# Fitting a minibinder to a helical surface of a Leifsonia ATPase

The surface we're looking at belongs to an ATPase from Leifsonia. It is mostly helical, a hydrophobic patch with polar and charged edges, and a 94-residue minibinder covered it. Every structure and outcome here was computed, and none was checked by experiment.

Here is the target, possibly one domain of the protein: MPKDDRTRGELEDAHRDENLAARRRIDHAEEAVAHYRSRMTSMQESFYEFAARNDAANDPEFRTALQNVTDEIDRNVREASAAIARLEEEHQAALARQARELDDHADAQREKRQATD

And the starting binder: MEEVEKEMEEKFKEVLKELEELIKEVSEDDDDDDDEFLKLLKKLKKSKNYSPILFEFLEFFAELLKEMIELGVSKEIIREVVKEGKNEMKKQIN

Predicted complex (target, then binder):
Amino acid sequence: MPKDDRTRGELEDAHRDENLAARRRIDHAEEAVAHYRSRMTSMQESFYEFAARNDAANDPEFRTALQNVTDEIDRNVREASAAIARLEEEHQAALARQARELDDHADAQREKRQATD
Amino acid sequence: MEEVEKEMEEKFKEVLKELEELIKEVSEDDDDDDDEFLKLLKKLKKSKNYSPILFEFLEFFAELLKEMIELGVSKEIIREVVKEGKNEMKKQIN
Repeated sequence: MPKDDRTRGELEDAHRDENLAARRRIDHAEEAVAHYRSRMTSMQESFYEFAARNDAANDPEFRTALQNVTDEIDRNVREASAAIARLEEEHQAALARQARELDDHADAQREKRQATD
Repeated sequence: MEEVEKEMEEKFKEVLKELEELIKEVSEDDDDDDDEFLKLLKKLKKSKNYSPILFEFLEFFAELLKEMIELGVSKEIIREVVKEGKNEMKKQIN
């Protein structure tokens, strides 16, 4: 059995700090994706309005260029959303590991007390 | 915190370099709007005033310029887009 000199409270505090950090990371990433999408939409609208003012809206190569940028933005959002889903999966796995660590710590403490009695 | 700021600074410098190269590729020697935009990019490099909002604008604009060049958009339209991008960058700095 591995030795663990931490008290149960110290172990639980470490788990709580780990979980808070994971939640902050996920929340920050979700906010960043939302801000990215909002800002990209605003910029597309600005350049589309420009194109309408300057007859560039009738240029097929310009329309294709703007559409390609739109497709890249959509791809970036999908990739970022997948990364957030993986962060959530990692957090769930960490919760399962933490539960096992608490069980192992309880077993180690019980064994230590029995050995000294 | 410090590590995130260094990553953002490196990404910001990369986008500024890409934009500088793209604008030089489409510029003509006597175009004042191109020169002003390049001057603004150089000021941003020195200022270390890195903004996620400004970074997002610069990424969008660099990708649009790249697509227009690859697709053969006329230089007249590209120059008007660069002029509008300069004006928009000034708004983001403000």

From the binder's third helix, F57, F60, F61, L64 and M68 lay against target residues including M43, F47, F62 and V69. The fourth helix ran past target F50 and R53. We'll compare each mutant with the running best, initially this design. Mutations were always in the binder.

## F60->M/L71->D/E88->N

The predicted interface for F60->M/L71->D/E88->N was far worse than the starting one, and the binder could not be placed reliably. F60 had nestled among target M40, M43 and I73, L71 had covered target E61 and A65, and E88 had lacked a steady partner. Losing the ring or putting an acid near target E61 could each have hurt.

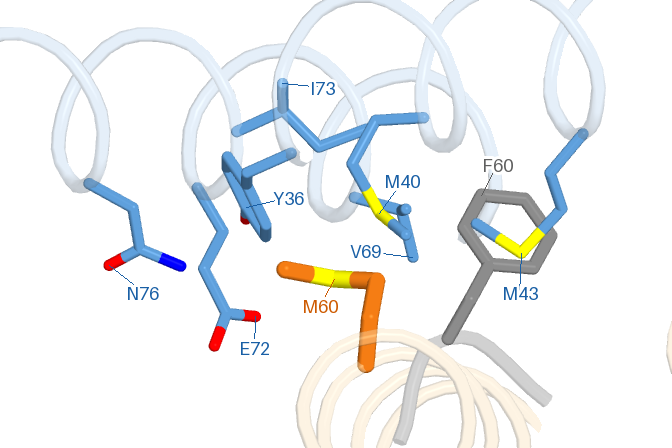
F60->M, old side chain gray and new orange, with target residues including M40, M43 and I73 in blue. Throughout, dashed lines are the polar contacts of just the one model drawn; a bond that most other predictions lack is treated as absent in the text.

## E84->L

With E84->L, the modelled grip was far worse. On helix 4, E84 had rested against target F47 and F50 while forming a salt bridge with target R53. Leucine cannot pair charges, which may explain why no convincing complex emerged.

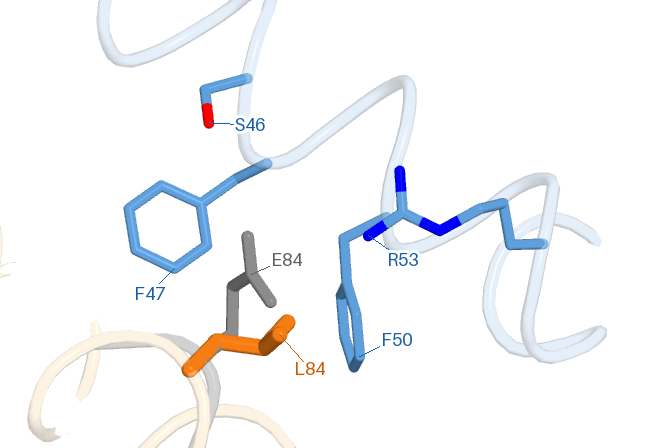
E84->L, overlaid on the earlier pose, near target F47, F50 and R53.

## I77->V

With I77->V, predicted binding improved, giving a new running best. The smaller helix 4 residue kept target D59 and traded target A56 for F62, while binder E80 gained a hydrogen bond to target N54. The helix may have settled more comfortably beside the target's loop.

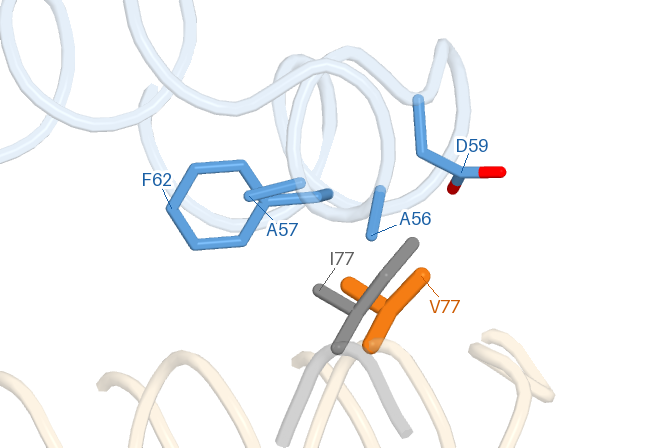
I77->V beside target A56, D59 and F62.

## E84->R

E84->R sharply weakened predicted affinity, leaving the binder's position uncertain. A positive charge replaced the acid that had paired with target R53, plausibly turning attraction into repulsion.

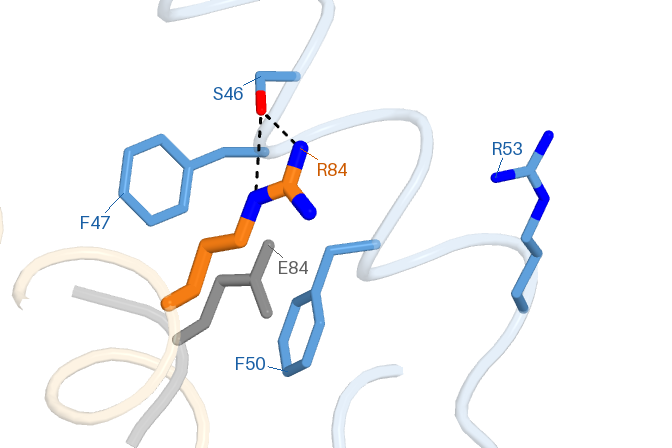
E84->R near target F47, F50 and R53.

## F57->Y/L64->A/G85->A/E88->T

For F57->Y/L64->A/G85->A/E88->T, the computed interface fell far below the running best, with no dependable placement. L64 had sat among target F47, F62, L66 and V69, where alanine would probably leave a cavity. But F57 had touched target M43, and G85 and E88 had grazed the target, so blame cannot be assigned.

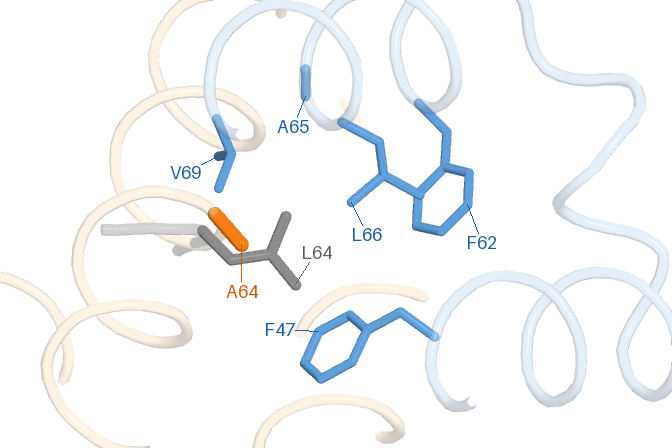
L64->A among target F47, F62, L66 and V69.

## E63->R/L71->Y/E84->L

With E63->R/L71->Y/E84->L, the binder was expected to hold far more weakly, and its docking was unresolved. E63 had bordered target E72, and L71 target T64 and A65. Removing E84's salt bridge with leucine had already fared badly alone, so we learned little about the other two mutations.

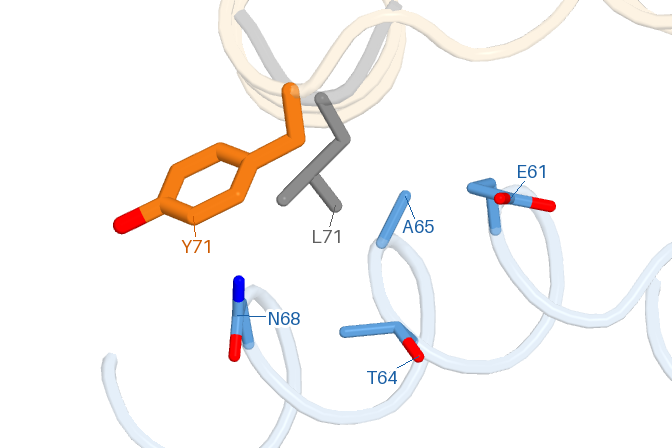
L71->Y, overlaid on the earlier pose, near target E61, T64 and A65.

## E56->D/F60->L/E80->I/E84->D

Modelled binding weakened greatly with E56->D/F60->L/E80->I/E84->D, and no trustworthy arrangement emerged. E56 and E84 had paired with target R39 and R53; aspartate keeps the charge but may lack the reach. F60's ring and E80's hydrogen-bonding group went too.

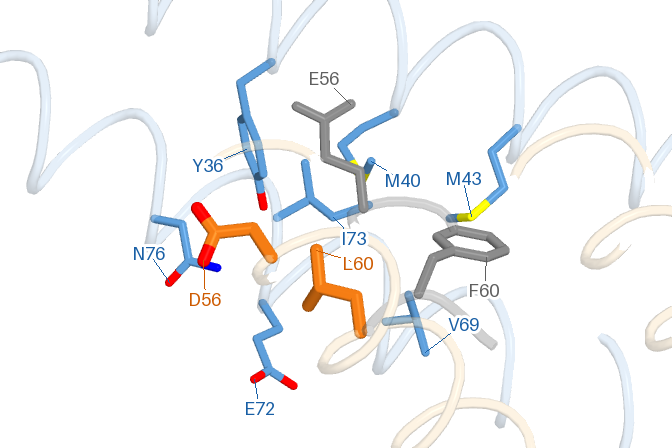
F60->L and E56->D near target Y36, M40, M43 and I73.

## F57->M

F57->M lowered predicted affinity. Methionine still touched target M43, but despite new contacts elsewhere, the links from E56 to target R39 and from E80 to target N54, a salt bridge and a hydrogen bond, disappeared. Perhaps the rigid ring had helped seat the binder.

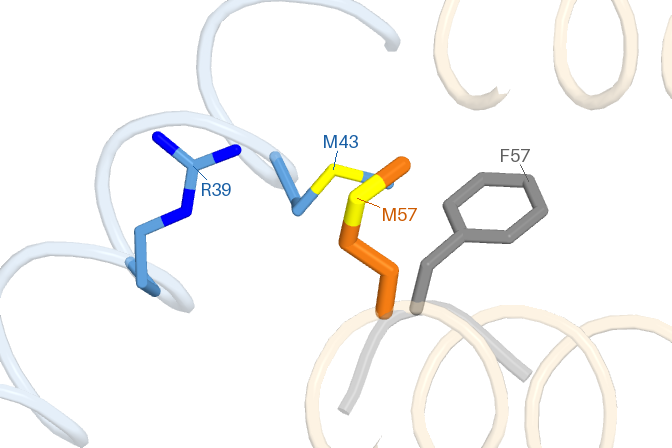
F57->M beside target R39 and M43.

## E80->Q

The predicted interface for E80->Q was worse than that of the running best. Glutamine leaned on target F50 instead of hydrogen-bonding to target N54, and L64 lost target F62. The side chains are similar in size, suggesting that the charge helped.

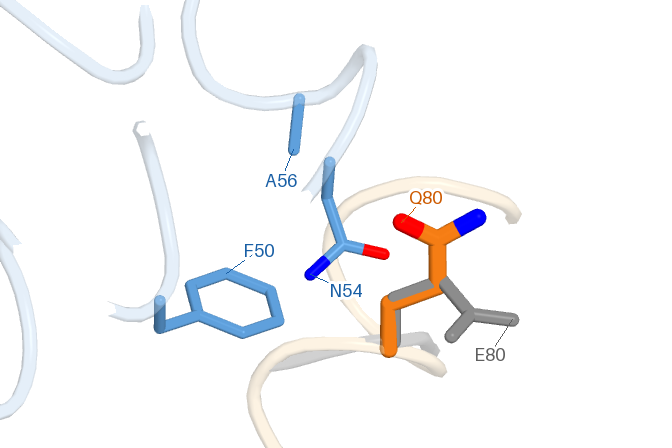
E80->Q near target F50, N54 and A56.

## F61->Y/L64->F/M68->G/E80->A

With F61->Y/L64->F/M68->G/E80->A, the computed grip was much poorer, with no clear binding position. F61 and L64 had met target F47, M68 target F62, and E80 target N54. Larger residues may have crowded the patch, while glycine removes packing and tends to destabilize helices.

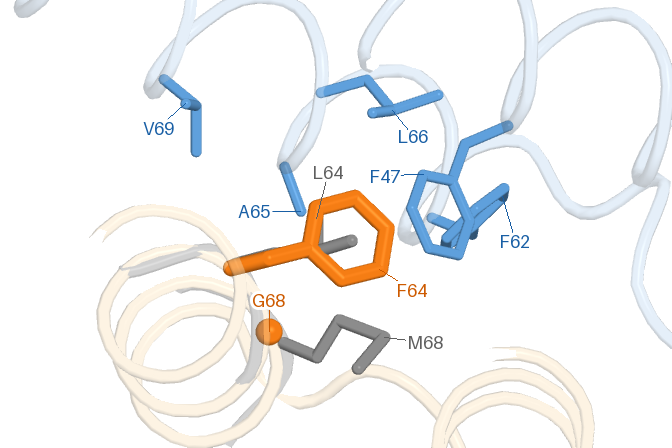
L64->F and M68->G, overlaid on the earlier pose, near target F47, F62 and L66.

## E63->S

With E63->S, modelled binding improved, and this became the running best. On helix 3, E63 had sat close to another acid, target E72. Serine kept the contact with target V69 and presumably relieved the repulsion.

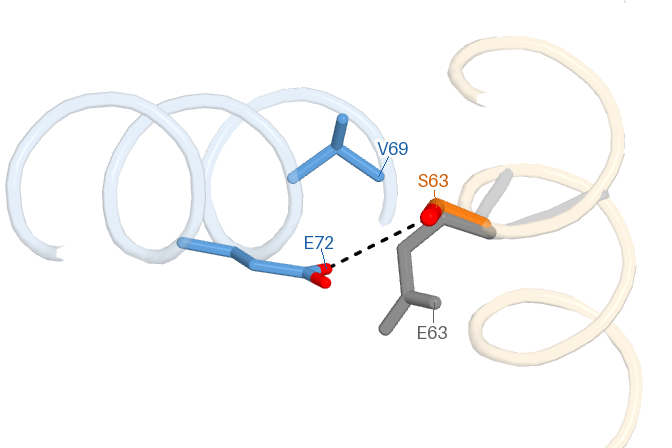
E63->S beside target V69 and E72.

## L71->E/V73->Q/E76->Q/E80->A

L71->E/V73->Q/E76->Q/E80->A cut expected affinity severely, leaving the complex ill defined. L71 had covered target T64 and A65, and the loop residue V73 target E61; E76 had no consistent partner. An acid near target E61 may have hurt, as may losing E80's bond to target N54.

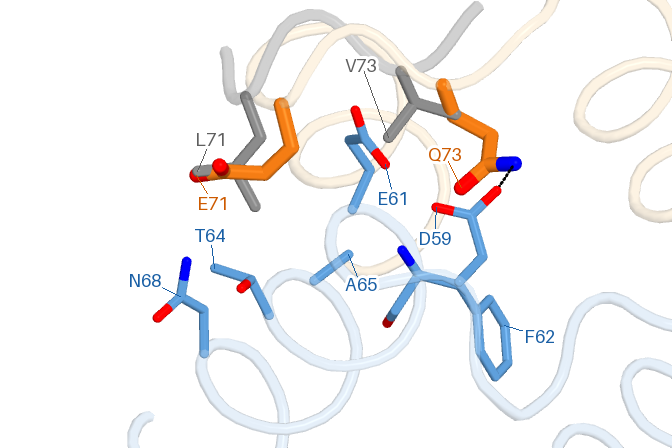
L71->E and V73->Q near target E61, F62, T64 and A65.

## F60->V/E67->Q/L71->I/E80->Q

The modelled interface for F60->V/E67->Q/L71->I/E80->Q was far worse than that of the running best. V60 reached only target M40 and M43, losing target F47, V69 and I73, among others. Q67 and Q80 kept their hydrogen bonds, and I71 still covered target T64 and A65. That points toward the missing ring, though E80->Q had also hurt alone.

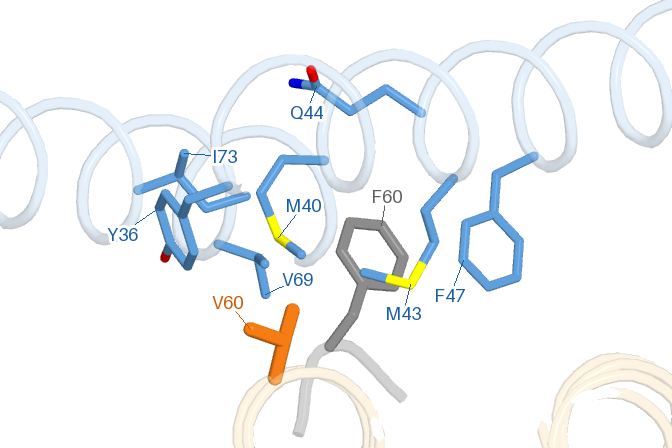
F60->V with target M40, M43, F47, V69 and I73.

## E80->K

With E80->K, the predicted hold loosened. Glutamate had touched target F50 and hydrogen-bonded to target N54, whereas lysine only brushed them. Again, an acid seemed to suit this spot.

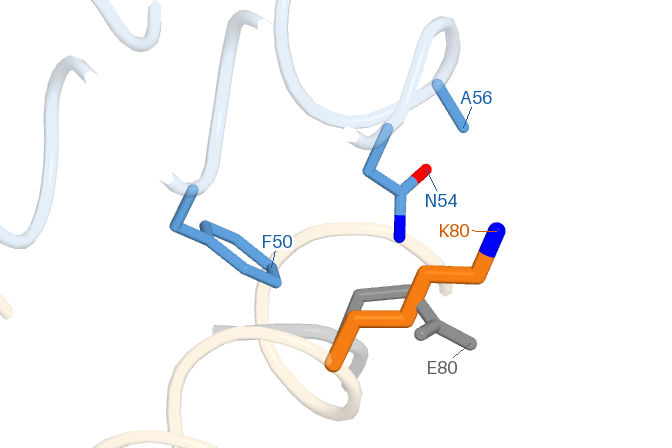
E80->K near target F50, N54 and A56.

## E84->M

Computed binding weakened greatly with E84->M. Methionine kept target F47 and F50 and added target S46, but the salt bridge to target R53 was gone. Taken with leucine and arginine, this suggested that packing could not replace the negative charge.

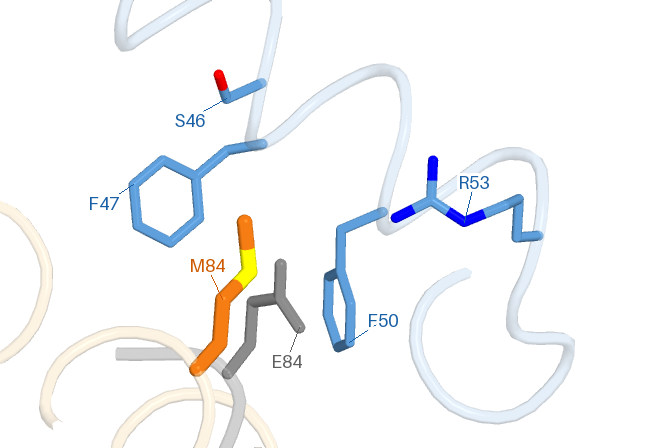
E84->M beside target S46, F47, F50 and R53.

## F61->M/E67->Q/V77->L/E88->I

F61->M/E67->Q/V77->L/E88->I raised predicted affinity, and all four mutations were carried forward. M61 kept target F47, and Q67 the hydrogen bond to target N68. L77 spanned target F50, A56, D59 and F62, while I88 reached target F47 from a previously idle position. Broader hydrophobic coverage may have outweighed E80's lost bond to target N54, though no mutation was isolated.

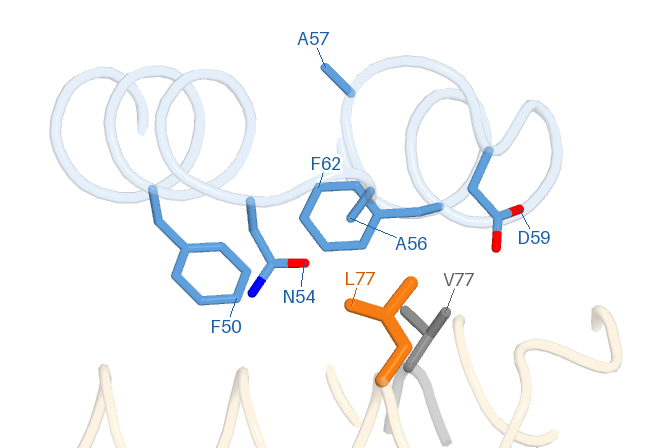
V77->L among target F50, A56, D59 and F62.

## I53->E/L71->Q/V81->A

For I53->E/L71->Q/V81->A, the predicted interface was better than that of the running best, and the mutations were kept. I53 had simply touched target R39; E53 added a salt bridge. Q71 retained target E61, T64 and A65, while A81 kept target F50 but lost target F47 and F62. The charge pair is a plausible contributor, but the three were only tested together.

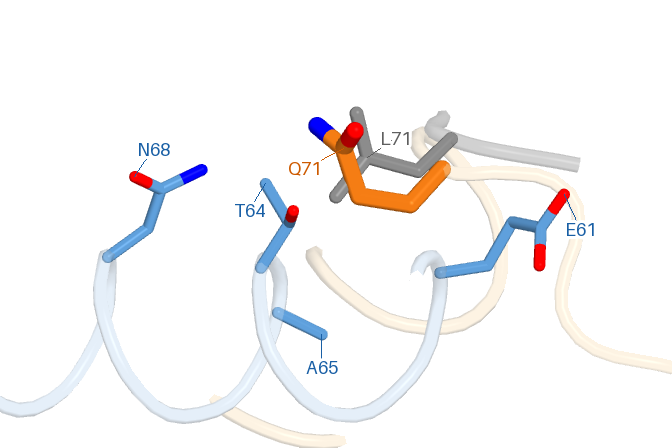
L71->Q beside target E61, T64 and A65.

## I53->E/F61->M/E63->S/E67->Q/L71->Q/I77->L/V81->A/E88->I

These accumulated mutations made the best design overall, predicted to be far better than the start, with a confidently modelled interface: MEEVEKEMEEKFKEVLKELEELIKEVSEDDDDDDDEFLKLLKKLKKSKNYSPELFEFLEFMASLLKQMIEQGVSKELIREAVKEGKNIMKKQIN

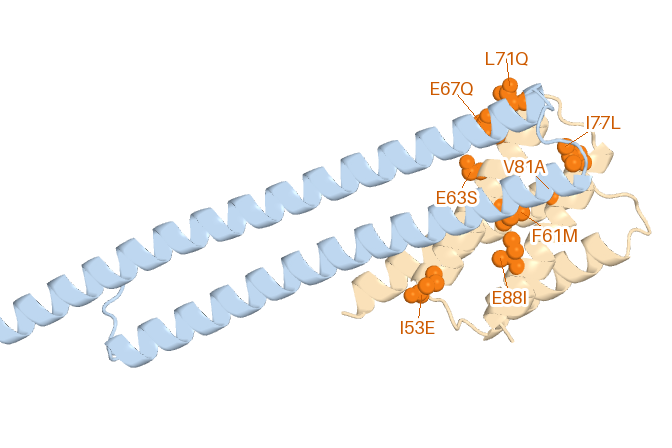
The final complex, target pale blue and binder pale orange, with side chains that differ from the start as orange spheres.

So what did this target want? The predictions favored a hydrophobic center: a large ring at binder position 60 between target M43 and V69, and phenylalanine over methionine at 57. L64 and M68 completed that face, although they, like F60, were only changed in groups. The best design also placed L77 against target F50 and F62, and I88 against target M43 and F47.

Around that center, the predictions favored matched polar chemistry. Glutamate at binder position 84, facing target R53, was the clearest preference. Glutamate also suited 80, and acids at 53 and 56 paired with target R39. Small, neutral serine suited 63, ending up hydrogen-bonded to target E72, and glutamine was accommodated at 67 and 71.

They argued against replacing binder E84 or E80, against an acid beside target E72 and, less certainly, against an acid at binder position 71 or smaller residues at 60, 64 and 68.